# Mutating a minibinder against the molybdopterin synthase sulfur carrier subunit

The target is the molybdopterin synthase sulfur carrier subunit from Pseudomonadota.

Target sequence: MIQILFFAGIRETLGTSREKLELPAGVATVAALRDHLVARGGAWAALGEHRNLRVAVNQAMVGLDSAVADGDEVAFFPPVTGG

Starting binder sequence: SMSPEARRRDRQLSDEILGLVDRLERAGGADARRLRRDIRRLFREARADMEQVEREIAAREAAQQ

Predicted structure:
Amino acid sequence: MIQILFFAGIRETLGTSREKLELPAGVATVAALRDHLVARGGAWAALGEHRNLRVAVNQAMVGLDSAVADGDEVAFFPPVTGG
Amino acid sequence: SMSPEARRRDRQLSDEILGLVDRLERAGGADARRLRRDIRRLFREARADMEQVEREIAAREAAQQ
């Protein structure tokens, strides 16, 4: 299981603050996790629309190629550009 | 649906976390330790806020049945 947190505009768009997810087979990176969530359709497309999506794993900012494993906490933040 | 106050707090927490993380990238020694401690605190506050909002939504839905 991983815990996913959604902040700010992402949280508002999705209508949820957090979710526990059993990590799907073949999902081992932040990018793969994002793509899995986007595949749900609907409001989840928002995660794929942010070119500069900010992501933390276990409270450390990481790139999309970074690993995700059982027990991790993954947080998605919208980009804070032109604020 | 979050209250206006909850949306404002959520955005404040998000901005604050990102700001501290950006500072941590340039920090070392005691400064880095302090920033990590503050980031942990903000994540605890964010999780508590998320839990509180979830309880409020559940209470509203129960009241509508």

All structures and effects described here are computational predictions, and none has been confirmed by experiment.

## Glu16 to Gln

What happens when Glu16, in the binder's first helix, becomes Gln? Predicted binding is essentially unchanged. Neither side chain makes steady contact with the target, so the charge probably matters little. The baseline, meaning the best design so far, remains the starting sequence.

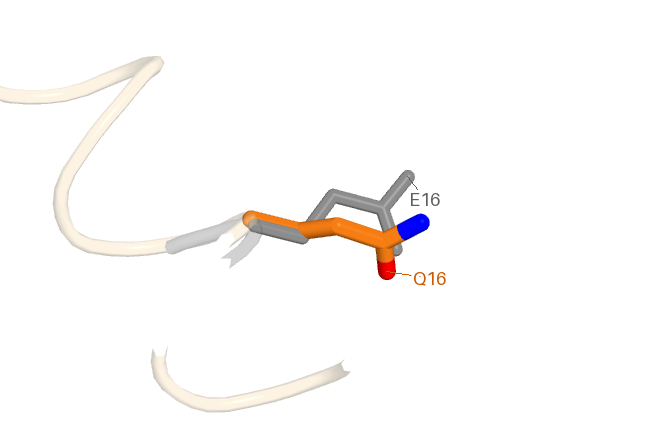
Glu16 to Gln, with the old side chain in gray and the new in orange; no target residue, otherwise blue, is close enough to appear. In every panel, a dashed line is a polar contact in that particular model; the text goes by what most predictions agree on, which may be fewer bonds.

## Asp49 to Phe

How does Phe fare in place of Asp49 in the second helix? The modelled interaction gets weaker, so Asp stays. Its salt bridge to target Arg11 disappears, and Phe finds no steady partner. Other contacts shift too, including the loss of a bridge between binder Arg11 and target Glu12, so the cost may extend beyond position 49.

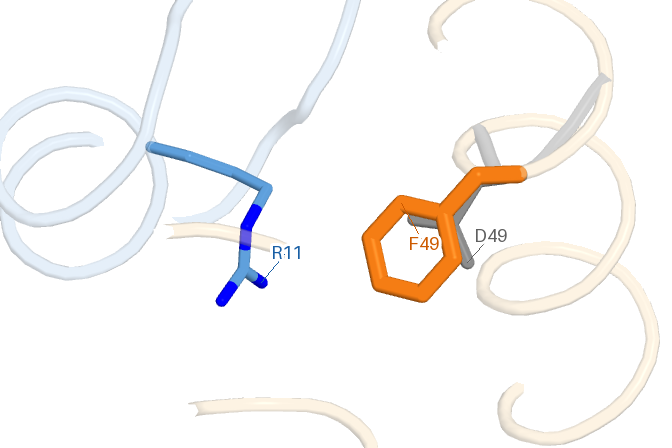
Asp49 to Phe, with target Arg11.

## Met50 to Leu

Can Leu stand in for Met50 in the second helix? This mutant scores far below the baseline and is dropped. Met lies against target Leu5, Phe7, Ser17 and Arg18, whereas with Leu the binder cannot be placed reliably. Both are hydrophobic, but the shorter, branched Leu may lack the reach and flexibility this surface needs.

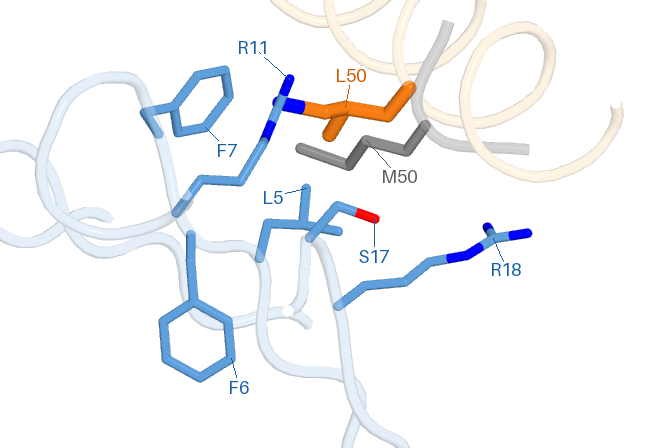
Met50 to Leu, with target residues including Leu5, Phe7, Ser17 and Arg18.

## Leu13 to Phe

What does changing Leu13 to Phe in the first helix do? Predicted binding is stronger, and Phe13 joins the baseline. Leu has no steady target contact, while the larger ring just grazes target Phe7, perhaps extending the hydrophobic interface. So light a touch hardly explains the whole gain. Binder Asp49 also loses its salt bridge to target Arg11, suggesting that this pair is dispensable.

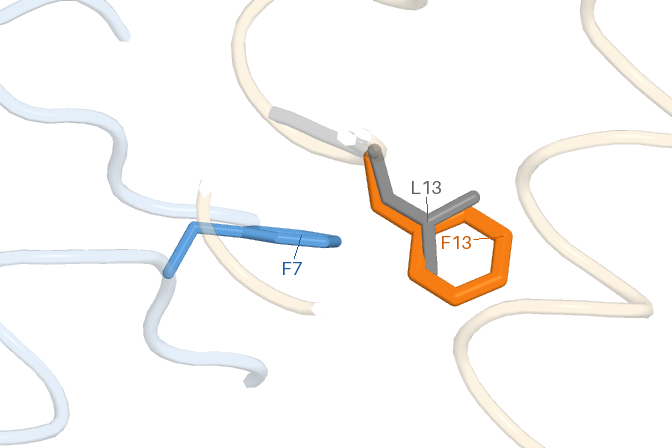
Leu13 to Phe, with target Phe7.

## Arg47 to Lys

Does it matter if Arg47 in the second helix becomes Lys? The mutant scores about level with the baseline, which keeps Arg. Both residues touch target Leu5 and form a salt bridge with target Glu73, so either long, positive side chain seems adequate.

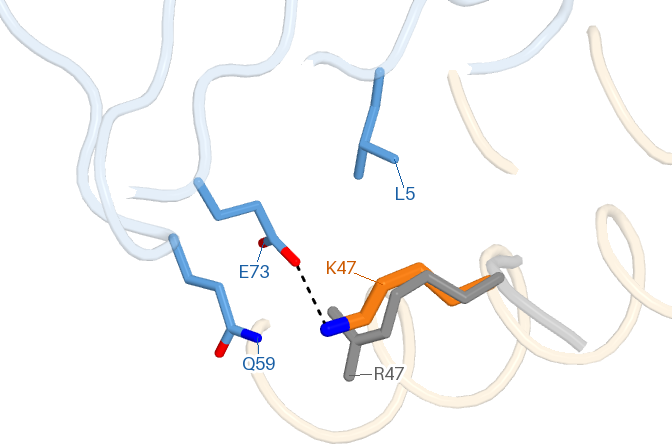
Arg47 to Lys, with target Leu5, Gln59 and Glu73.

## Ser14 to Thr

What follows from changing Ser14 to Thr in the first helix? The modelled interaction gets stronger, and Thr14 is carried forward with Phe13. Ser rests against target Phe7, whereas Thr meets target Ala8. Thr keeps the hydroxyl and adds a methyl group, which may fill a small space beside this target loop.

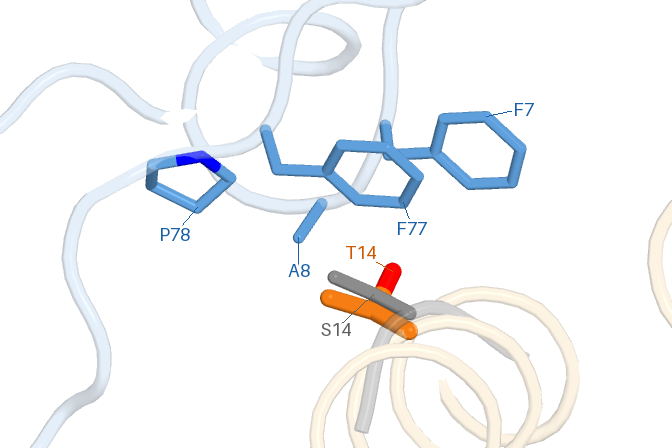
Ser14 to Thr, with target Phe7, Ala8, Phe77 and Pro78.

## Phe43 to Thr

How does the design respond when Phe43 in the second helix becomes Thr? Predicted binding is much weaker, and Phe is retained. Its ring sits among target Leu5, Phe7, Gln59, Ala75 and Phe77, while the mutant has no dependable bound arrangement. A small, polar side chain probably cannot cover this largely hydrophobic patch.

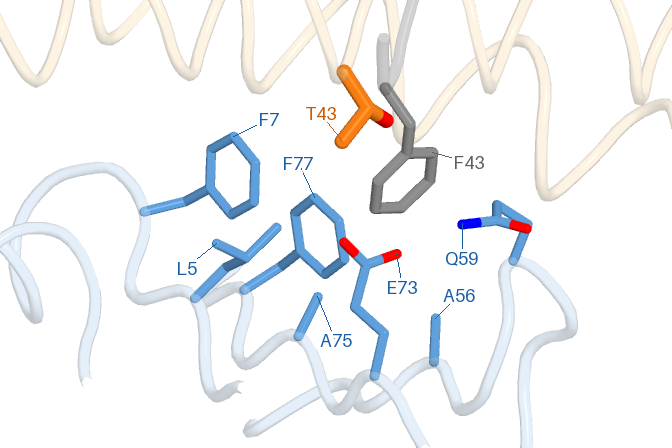
Phe43 to Thr, with target residues including Leu5, Phe7, Gln59, Ala75 and Phe77.

## Asp10 to Tyr

What if Asp10 in the first helix becomes Tyr? The mutant scores far below the baseline and is set aside. Asp hydrogen-bonds to the backbone of target Ala8 and forms a salt bridge with target Arg11, despite the nearby negative charge of target Glu12. With Tyr, the binder's position becomes uncertain. A bulky, neutral ring presumably cannot reproduce the short carboxylate's interactions.

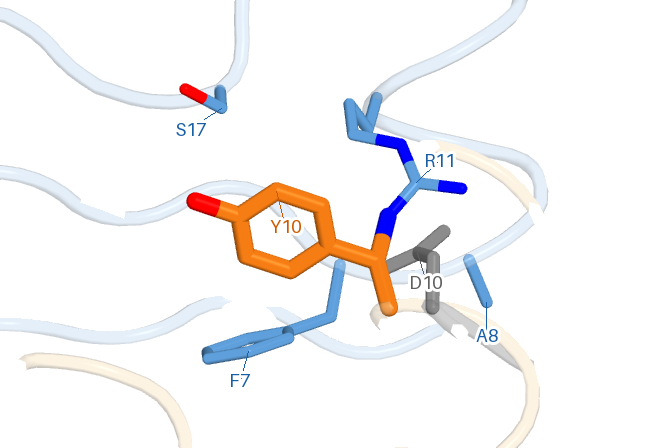
Asp10 to Tyr, with target Phe7, Ala8, Arg11 and Ser17.

## Val21 to Phe

What comes of mutating Val21 to Phe in the first helix? Predicted binding is stronger, so the baseline now carries Phe13, Thr14 and Phe21. Val reaches only target Met61, while Phe also meets target Ala56, Gln59 and Ala60. The ring likely helps by covering more of this loop and the adjoining strand. Binder Thr14 also gains contact with target Phe7.

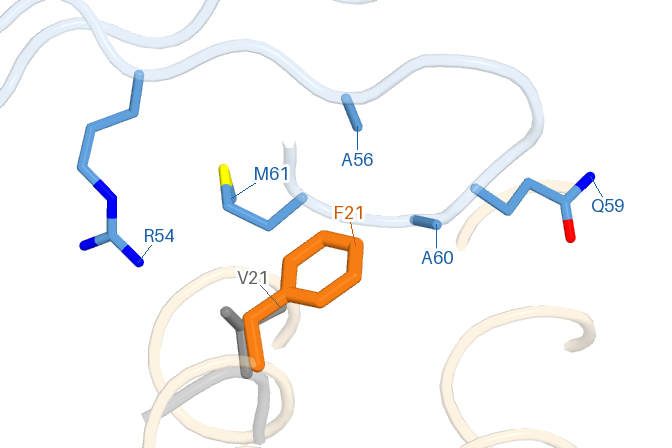
Val21 to Phe, with target Arg54, Ala56, Gln59, Ala60 and Met61.

## Glu16 to Gln, revisited

Does Glu16 to Gln act differently on the current baseline? The modelled interaction is again about the same, and Glu stays. Even with nearby positions in the first helix altered, neither residue steadily engages the target.

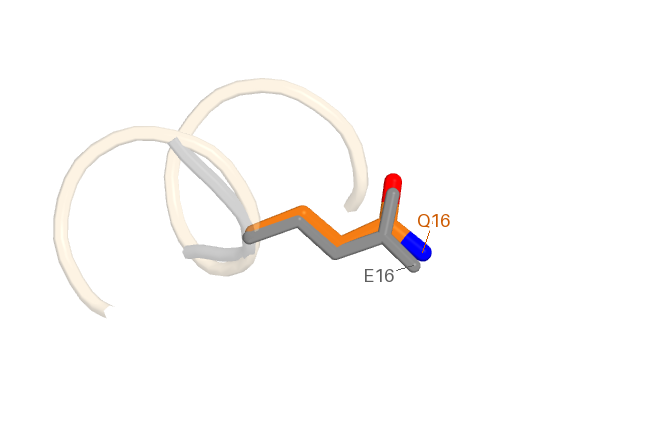
Glu16 to Gln, with no target residue near enough to show.

## Met2 to Tyr

What is the effect of Met2 to Tyr in the binder's N-terminal loop? Predicted binding holds steady, and Met is kept. Tyr preserves the contact with target Arg11, touches target Gly15 and hydrogen-bonds to the backbone of target Thr16 and Ser17. Binder Met50 also reaches target Arg11. These additions bring no clear benefit, possibly because ordering a loop and displacing water offset them.

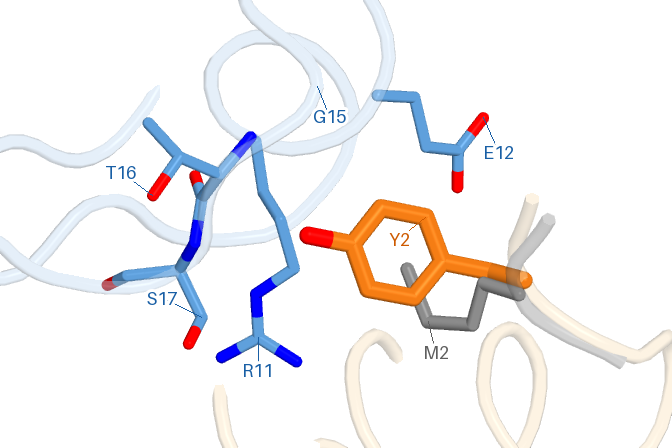
Met2 to Tyr, with target Arg11, Glu12, Gly15, Thr16 and Ser17.

## Asp15 to Phe

How does Asp15 to Phe in the first helix compare? It scores roughly even with the baseline and is not adopted. Asp touches and hydrogen-bonds to target Thr81, while Phe has no lasting contact. That hydrogen bond therefore appears to contribute little.

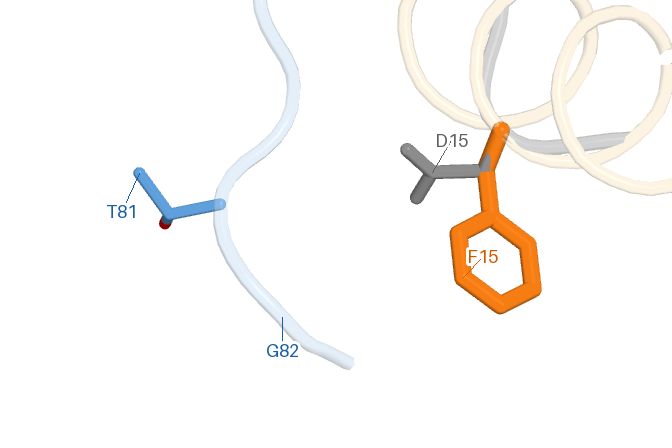
Asp15 to Phe, with target Thr81 and Gly82.

## Asp10 to Val

Can Val take the place of Asp10 in the first helix? The modelled interaction gets much weaker, so Asp remains. Val still touches target Arg11 but loses the salt bridge and the hydrogen bond to target Ala8. The bridge from binder Arg11 to target Glu12 also goes.

Binder Thr14 picks up a hydrogen bond to the target's Ala8 backbone, and binder Phe21 meets target Phe77, without making up the loss. Taken with the Tyr mutant, this suggests that position 10 depends on its carboxylate more than on size alone.

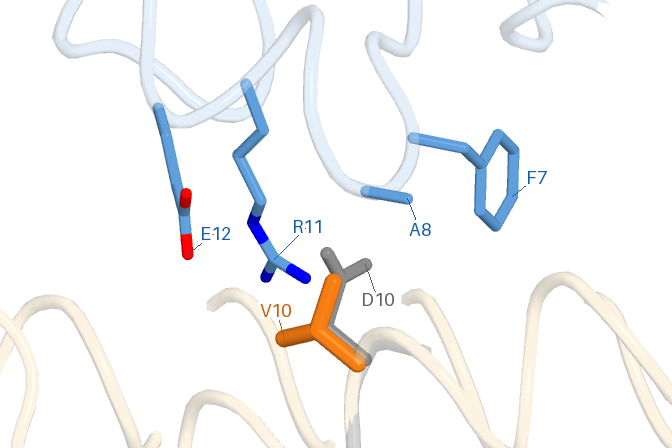
Asp10 to Val, with target Phe7, Ala8, Arg11 and Glu12.

## Glu51 to Asp

What does shortening Glu51 to Asp in the second helix do? Predicted binding is comparable, and Glu is kept. Asp holds the salt bridge to target Arg18 but gives up Glu's packing against it, and binder Arg47 loses touch with target Leu5. Neither lost contact seems essential.

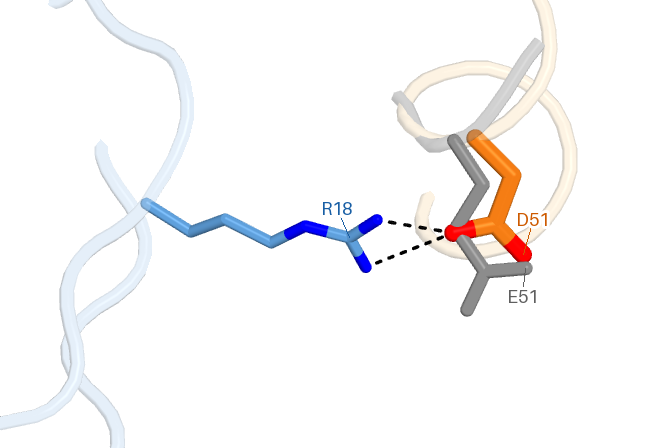
Glu51 to Asp, with target Arg18.

## Arg7 to Lys

How does Lys perform in place of Arg7 in the first helix? The mutant scores on a par with the baseline, so Arg stays. Both lie against target Glu12, and both offer a positive charge that plausibly suits this acidic neighbor.

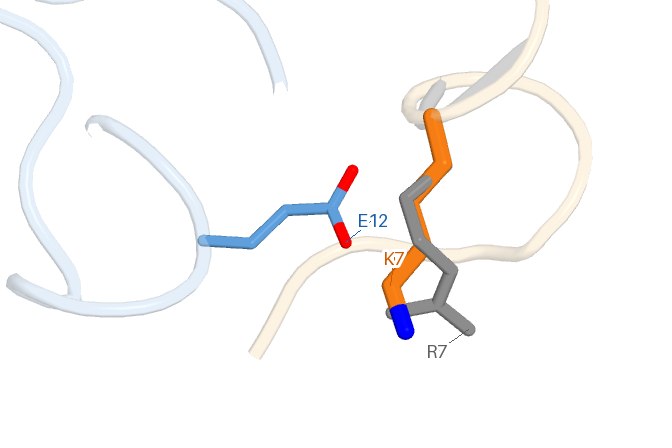
Arg7 to Lys, with target Glu12.

## Glu51 to Gln

What happens when Glu51 in the second helix becomes neutral Gln? The modelled interaction hardly changes, and the baseline stands. Gln loses the salt bridge and only brushes target Arg18. Position 51 thus seems tolerant in both length and charge, perhaps because binder Glu54 also pairs with that arginine.

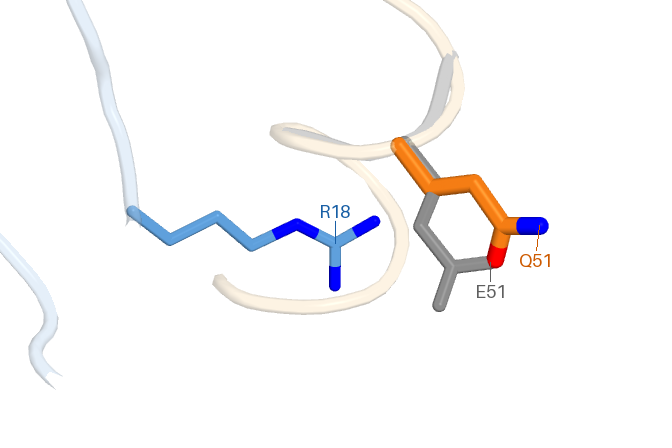
Glu51 to Gln, with target Arg18.

## Phe21 to Gln

What results from changing Phe21 to Gln in the first helix? Predicted binding is weaker, and Phe stays. Gln hydrogen-bonds to the backbone of target Gln59 and still touches target Met61, but loses target Ala56 and Ala60. Binder Thr14 also parts from target Phe7. Since Phe scores above both Val and Gln, broad nonpolar coverage appears to matter most here.

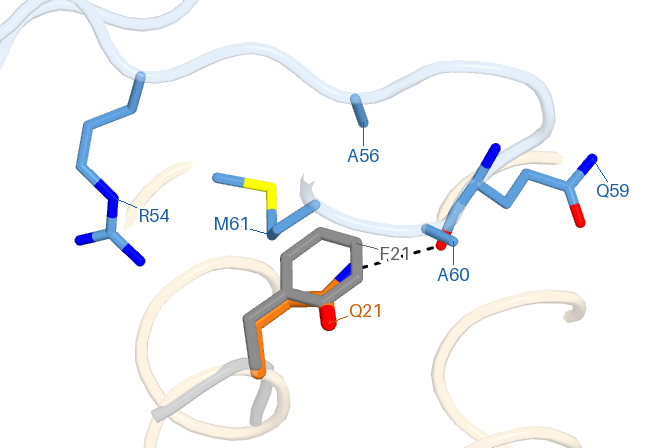
Phe21 to Gln, with target Arg54, Ala56, Gln59, Ala60 and Met61.

## Leu13 to Phe, Ser14 to Thr and Val21 to Phe together

The best design carries these three mutations, scores far above the starting binder and has a confidently predicted interface.

Final binder sequence: SMSPEARRRDRQFTDEILGLFDRLERAGGADARRLRRDIRRLFREARADMEQVEREIAAREAAQQ

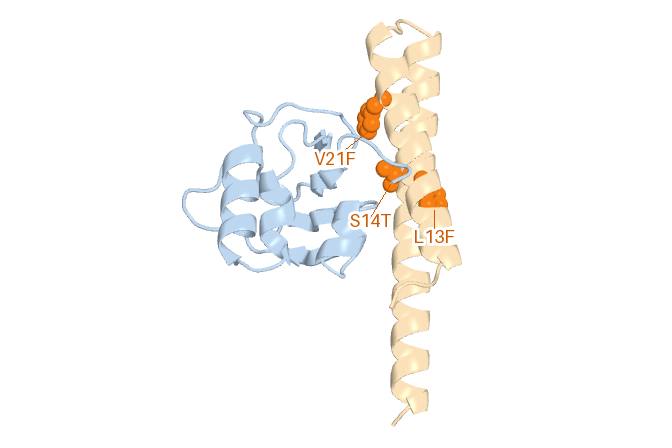
The final complex, with the target in pale blue, the binder in pale orange and the mutated side chains as orange spheres.

The predictions favor a binder that covers the target's hydrophobic strands around Leu5, Phe7, Ala75 and Phe77, using an aromatic ring at binder position 43 and a flexible Met at 50. Binder Ile17, Leu18 and Ala46 also contact this surface but are untested. Asp at 10 is favored as a polar anchor to target Ala8 and Arg11. The first helix does best with Phe at 13 near target Phe7, Thr at 14 beside target Ala8, and Phe at 21 against the target loop from Gln59 to Met61.

The predictions disfavor Tyr or Val at binder position 10, Gln at 21, Thr at 43, Phe at 49 and even the conservative Leu at 50. Positions 2, 7, 15, 16, 47 and 51 tolerate the mutations tried. Predicted gains come with added nonpolar bulk at suitable sites, while extra hydrogen bonds alone do not ensure one.